# Substitutions in an antibody Fv modelled against a DUF559 domain-containing protein

The starting design was an antibody Fv that sat against a largely helical face of a DUF559 domain-containing protein from Pseudomonadota. All structures and effects described here were predicted, and none rests on a binding measurement.

Target sequence: MTKEPTDFARQLRQRETHAEKLLWKRLRGGRLDGLKFRRQHPVGRYFADFACESARLIVELDGGVHDQDDTHLNDHVRQQEIEALGWFVLRFRNEQVTVALDTVLDAIRVQAQMAVTVSSHPPVG

Starting design: VH: EVQLVESGGGLVQPKGSLKLSCAASGFTFSDNEMNWVRQAPGKGLEWVARIRDKLYSYVTYYADSVKDRFTISRDDSQSMLYLQMNNLKTEDTAMYYCVRNFFDYWGQGTSVTVSS VL: DIQMTQSPASLSASVGETVTITCRASGNTFGVVAWFQQKQGKSPQLLVYNAKRRVDGVPSRFSGSGSGTQYSLKINSLQPEDFGSYYCQHTLGRPHTFGGGTKLEIK

Residues are numbered sequentially along each chain, not by an antibody scheme. Binder residues are marked VH or VL, and all others belong to the target.

VL Val32, VL Leu92 and VH Phe102 lay along the target helix running from Thr103 to Met114, with VL Tyr49 against Met114 and VL Asn50 hydrogen-bonded to Gln111. Beside the helix, VL Phe30 met Phe92 and Gln96, and VL Arg53 met Phe88 and Pro123. Salt bridges joined VL Arg94 to Asp106 and VH Glu33 to Arg109, although VH Arg50 and VH Arg52 also brought like charge near Arg109. VH Tyr56 hydrogen-bonded to the loop residue Asp33.

Each variant was built from and compared with the incumbent, the best design up to that point.

## 1. VL Y49N

With Y49N in the VL framework, the modelled interaction got weaker, and the starting design remained the incumbent. Tyr49 had rested against Met114 and Ser120, whereas asparagine reached only Met114. The Fv settled in a different position, with VL Arg53 now also against Met114. A short polar side chain probably covered this surface less well than the ring.

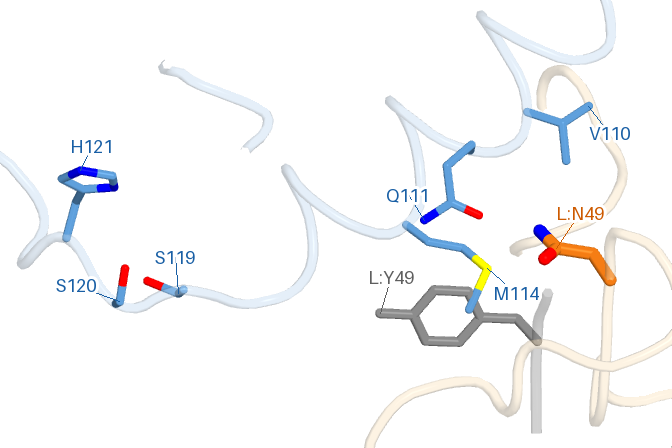
VL Y49N near target Met114 and Ser120, with the old side chain in gray, the new one in orange and target residues in blue. Throughout, dashed lines are the polar contacts of just the one model drawn; the text goes by what most predictions agree on, which may be fewer bonds.

## 2. VL D56Y

The CDR-L2 substitution D56Y gave a better predicted binder, which became the incumbent. VL Asp56 had only grazed Val118, Ser119 and Ser120, and tyrosine lay further along the target's C-terminal tail, brushing His121, Pro122 and Val124. An aromatic ring plausibly suited this proline-rich stretch better than a carboxylate, though such light contacts explained the gain only in part.

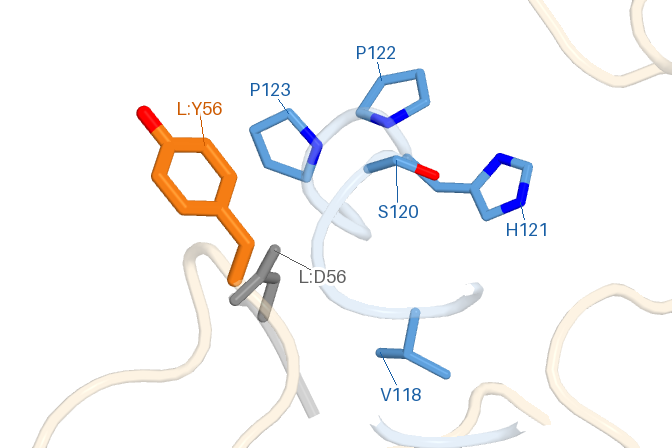
VL D56Y beside target Val118 and the segment from Ser120 to Pro123.

## 3. VL Y49L

Y49L underperformed by a wide margin in silico and was discarded. In the incumbent, VL Tyr49 lay across Met114 and Val118, but the leucine variant could not be placed reliably on the target. Taken with the asparagine result, this suggested that the position needed the reach or flat shape of tyrosine, and that hydrophobicity alone was insufficient.

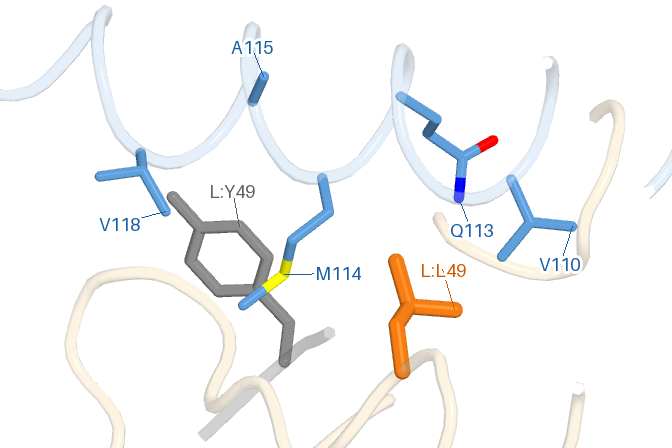
VL Y49L with target Met114, Ala115 and Val118.

## 4. VH R100Y

R100Y, in CDR-H3, made the modelled interaction much weaker and was not kept. VH Arg100 had been in marginal contact with Thr117 and His121, and tyrosine retained only a light touch on Thr117. Elsewhere, Gln111 lost its hydrogen bonds with both VL Phe30 and VL Asn50. The arginine may therefore have mattered indirectly, by helping to set how the Fv met the helix.

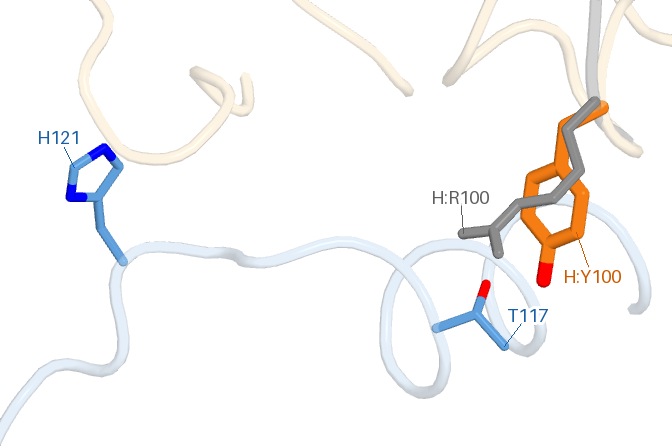
VH R100Y near target Thr117 and His121.

## 5. VH Y56L

The CDR-H2 variant Y56L was a far poorer predicted binder, leaving the incumbent unchanged. VH Tyr56 had both leaned on Asp33 and hydrogen-bonded to it, while leucine yielded no dependable model of the complex. A leucine side chain cannot donate a hydrogen bond, which probably made it a poor neighbor for the carboxylate.

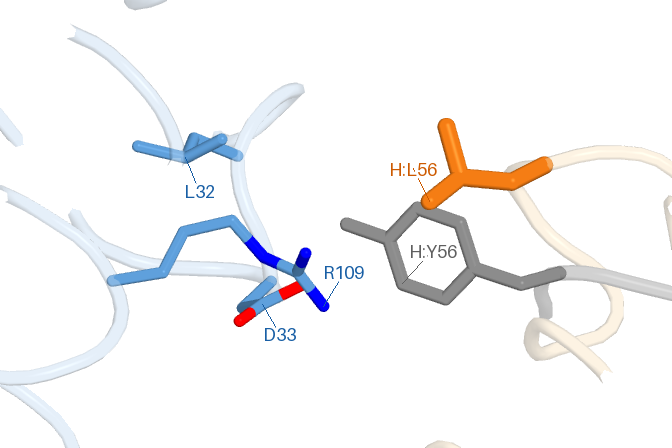
VH Y56L with target Leu32, Asp33 and Arg109.

## 6. VL K52Y

Introducing K52Y into CDR-L2 greatly weakened the modelled interaction, and the variant was dropped. VL Lys52 had sat loosely by Glu83 and Phe88, and tyrosine made firmer contact with Phe88. That contact did not rescue the design, perhaps because a positive charge near Glu83 was worth more than added aromatic packing.

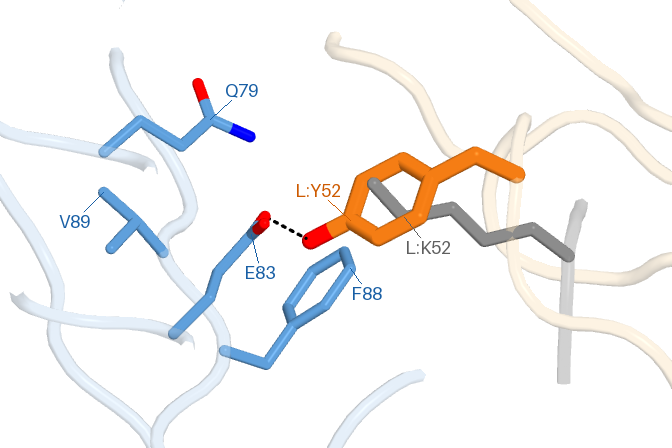
VL K52Y beside target Glu83 and Phe88.

## 7. VL N50D

N50D, also in CDR-L2, heavily underperformed the incumbent in silico and was set aside. VL Asn50 had nestled against Gln111 and hydrogen-bonded to its backbone. With aspartate, the binding arrangement became uncertain. The two side chains are nearly the same size, so the likely cause was the exchange of an amide donor for a negative charge facing the helix backbone.

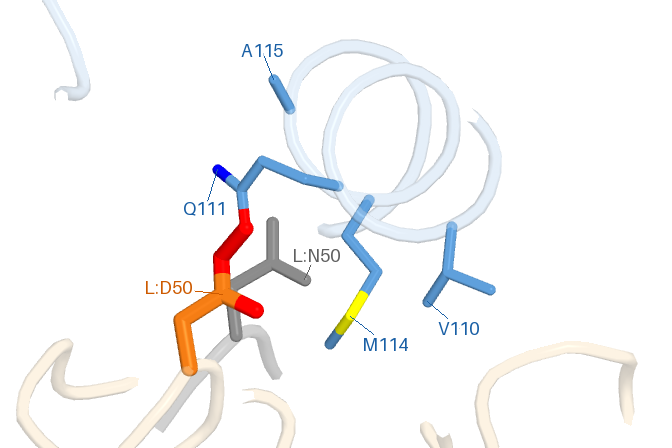
VL N50D next to target Gln111, Met114 and Ala115.

## 8. VL G93S

The CDR-L3 substitution G93S produced a poorer predicted binder and was not carried forward. The backbone of VL Gly93 had hydrogen-bonded to Asp106, but serine held no lasting contact, and the Fv moved on the target. VH Asn101 and VH Asp104 gained hydrogen bonds to Gln113, and VL Tyr49 met Gln111. However, packing was lost between VH Tyr56 and Asp33, VH Phe102 and Met114, and VL Phe30 and Phe92. Glycine may have allowed a close backbone approach that even a small side chain disturbed.

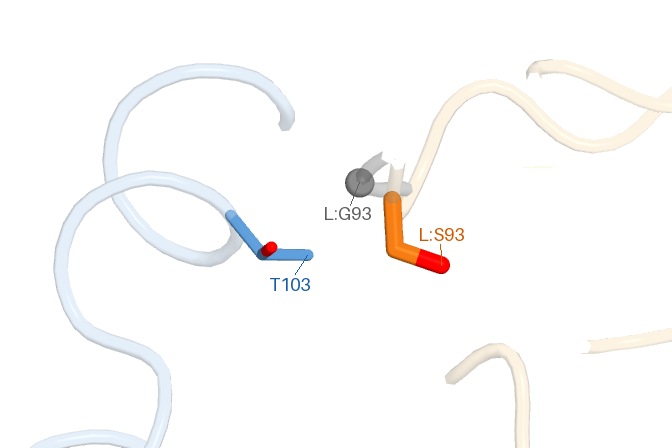
VL G93S near target Thr103, with the old binder laid onto the new pose.

## 9. VL Y49K

The modelled interaction became far weaker with Y49K, so the incumbent stood. Where VL Tyr49 had covered Met114 and Val118, lysine gave no trustworthy placement of the Fv. Lysine is long but flexible and charged, and it probably matched this nonpolar patch poorly. Like asparagine and leucine, it lacked an aromatic ring.

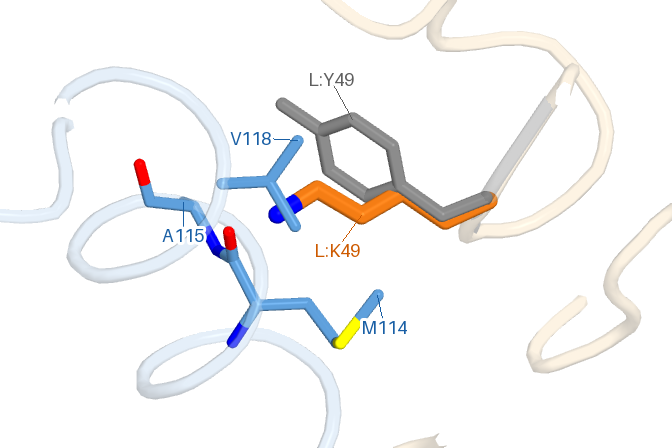
VL Y49K with target Met114, Ala115 and Val118, the variant laid onto the earlier design's pose.

## 10. VH Y56H

Y56H outperformed the incumbent in silico and replaced it. VH His56 kept the hydrogen bond to Asp33 without the packing that tyrosine had supplied. The salt bridge from VH Glu33 to Arg109 and the contact of VL Leu92 with Thr103 also disappeared, so the contacts did not account for the gain. Still, the comparison of tyrosine and histidine with leucine suggested that Asp33 favored a ring able to donate a hydrogen bond.

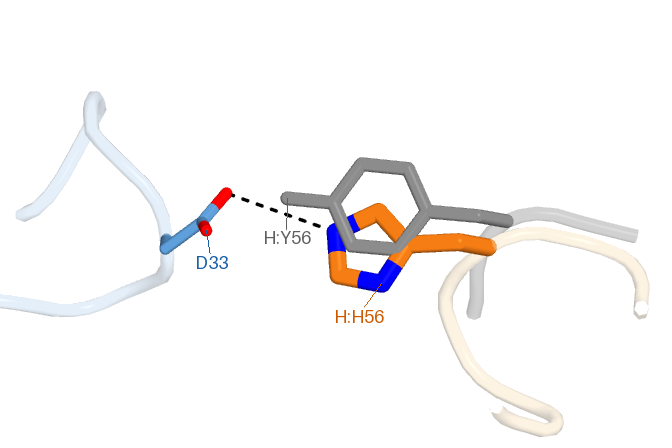
VH Y56H at target Asp33, with the old binder laid onto the new pose.

## 11. VL G31Y

G31Y, in CDR-L1, was a much poorer predicted binder and was rejected. VL Gly31 had just skimmed Gln111, and with tyrosine no reliable bound arrangement emerged. There was probably too little room for a large ring between this loop and the target.

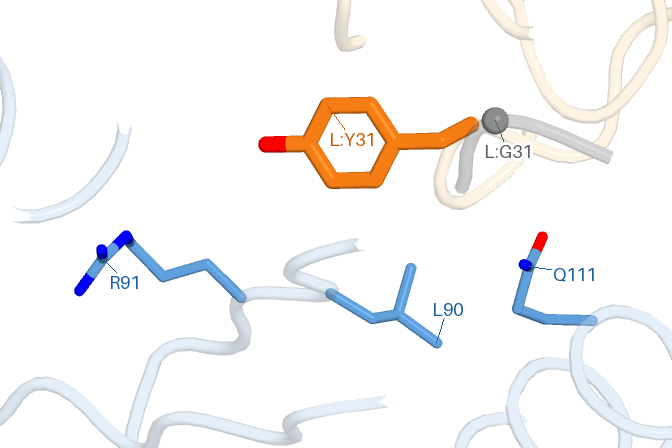
VL G31Y near target Leu90, Arg91 and Gln111.

## 12. VL G31T

The smaller substitution G31T also underperformed severely in silico, and glycine was retained. VL Thr31 lightly touched Leu90 instead of Gln111. Its neighbor VL Phe30 lost both its contact with Ala107 and its backbone hydrogen bond to Gln111, and VL Tyr49 parted from Ala115. VL Asn50 gained contact with Phe88 and the VH Glu33 salt bridge to Arg109 returned, though VH Arg50 also came close to that positive charge. Both results at this position suggested that CDR-L1 relied on the small size or backbone freedom of glycine.

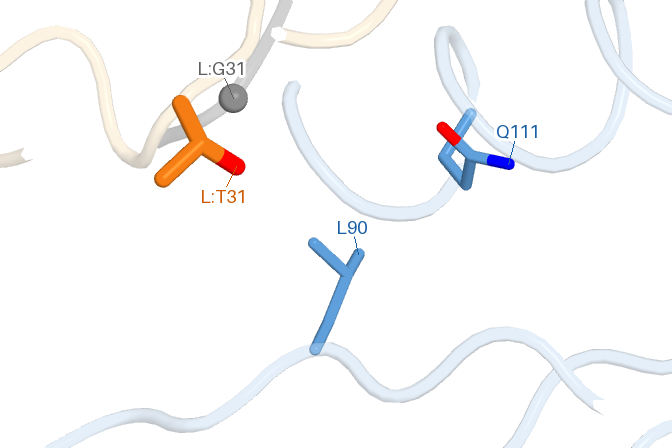
VL G31T with target Leu90 and Gln111.

## 13. VL F30L

With F30L in CDR-L1, the modelled interaction got markedly weaker, and the incumbent was kept. VL Phe30 had contacted Phe92, Gln96 and Ala107 while its backbone hydrogen-bonded to Gln111. Leucine kept Phe92 and Ala107 and added Thr103, but gave up Gln96 and the hydrogen bond.

Further away, VL Asn50 and VL Arg53 lost their bonds to the backbones of Gln111 and Ala55, respectively, and VL Tyr49 left Ala115. Restored contacts of VH Glu33 with Arg109 and VL Leu92 with Thr103 did not compensate. The phenyl ring appeared to help seat the whole VL side of the interface.

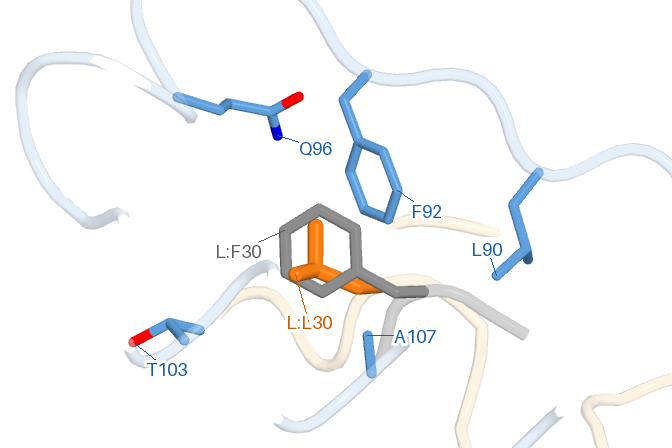
VL F30L among target Phe92, Gln96, Thr103 and Ala107.

## 14. VL R94G

R94G, in CDR-L3, made the modelled interaction stronger, and this variant became the incumbent. Although VL Arg94 had paired with Asp106 in the starting design, it had no persistent target contact by this stage, and glycine had none either. VH Phe102 gained a contact with Thr117. Removing an unpaired charge or freeing the loop may have helped, but no local contact explained the result.

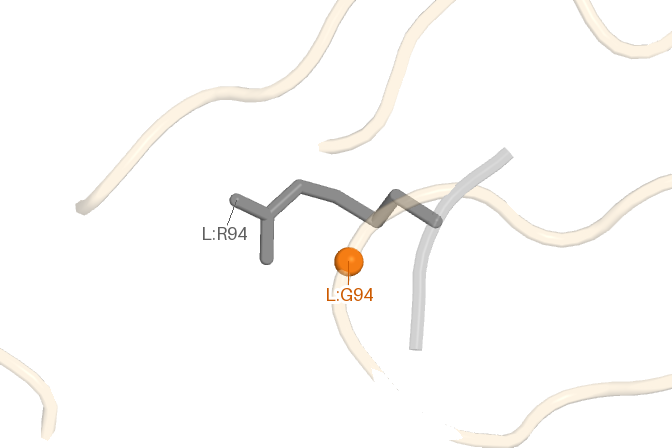
VL R94G, with no target residue close enough to be drawn.

## 15. VL T91L

The CDR-L3 variant T91L was a better predicted binder and took over as the incumbent. VL Thr91 had only just reached Val110 and Met114, whereas leucine sat firmly against Met114. The longer, nonpolar side chain probably filled space beside the methionine that threonine had left open.

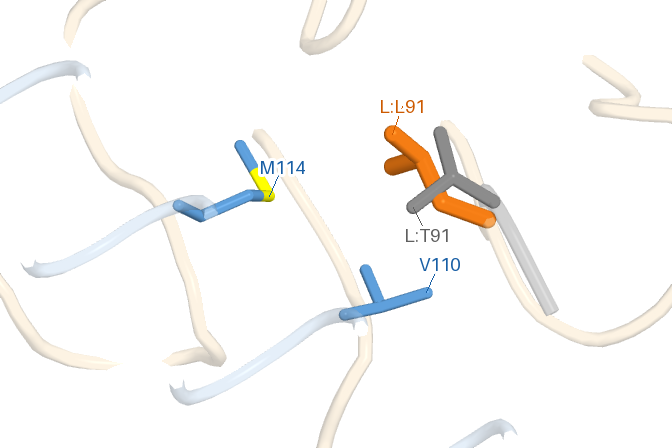
VL T91L with target Val110 and Met114.

## Final design

The best design overall combined VL D56Y, VH Y56H, VL R94G and VL T91L. It far outperformed the starting design in silico, and its interface was predicted with confidence.

Final sequence: VH: EVQLVESGGGLVQPKGSLKLSCAASGFTFSDNEMNWVRQAPGKGLEWVARIRDKLHSYVTYYADSVKDRFTISRDDSQSMLYLQMNNLKTEDTAMYYCVRNFFDYWGQGTSVTVSS VL: DIQMTQSPASLSASVGETVTITCRASGNTFGVVAWFQQKQGKSPQLLVYNAKRRVYGVPSRFSGSGSGTQYSLKINSLQPEDFGSYYCQHLLGGPHTFGGGTKLEIK

In this model, VL Tyr56 rested on Pro122 and Pro123, and VL Lys52 formed a salt bridge with Glu83. VH Arg50 and VH Arg52 remained near the like charge of Arg109.

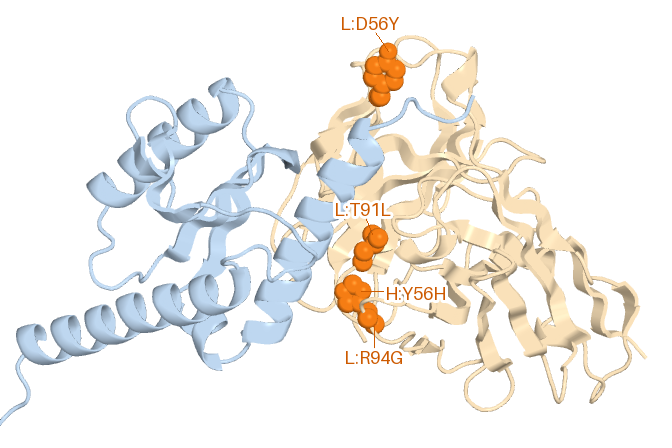
The final complex, with the target in pale blue, the binder in pale orange and side chains that differ from the start as orange spheres.

## What the predictions favored

The predictions favored nonpolar cover along the target helix from Ala107 to Val118, particularly around Met114. This came from tyrosine at VL 49, leucine at VL 91 and the unvaried VH Phe102. Aromatic rings were also preferred at VL 30, against Phe92, and at VL 56, beside the tail prolines.

The favored polar partners were a neutral amide at VL 50 for the Gln111 backbone, lysine at VL 52 near Glu83, and a hydrogen-bonding ring at VH 56 for Asp33, where histidine did best. Glycine was preferred at VL 31, 93 and 94. The starting salt bridges to Asp106 and Arg109 appeared dispensable.

The models argued against replacing the rings at VL 30, VL 49 or VH 56 with leucine, placing asparagine or lysine at VL 49, adding negative charge at VL 50, or putting side chains at VL 31 or 93. Light contact did not mark a position as free to change, since tyrosine in place of VL Gly31, VL Lys52 or VH Arg100 greatly weakened predicted binding.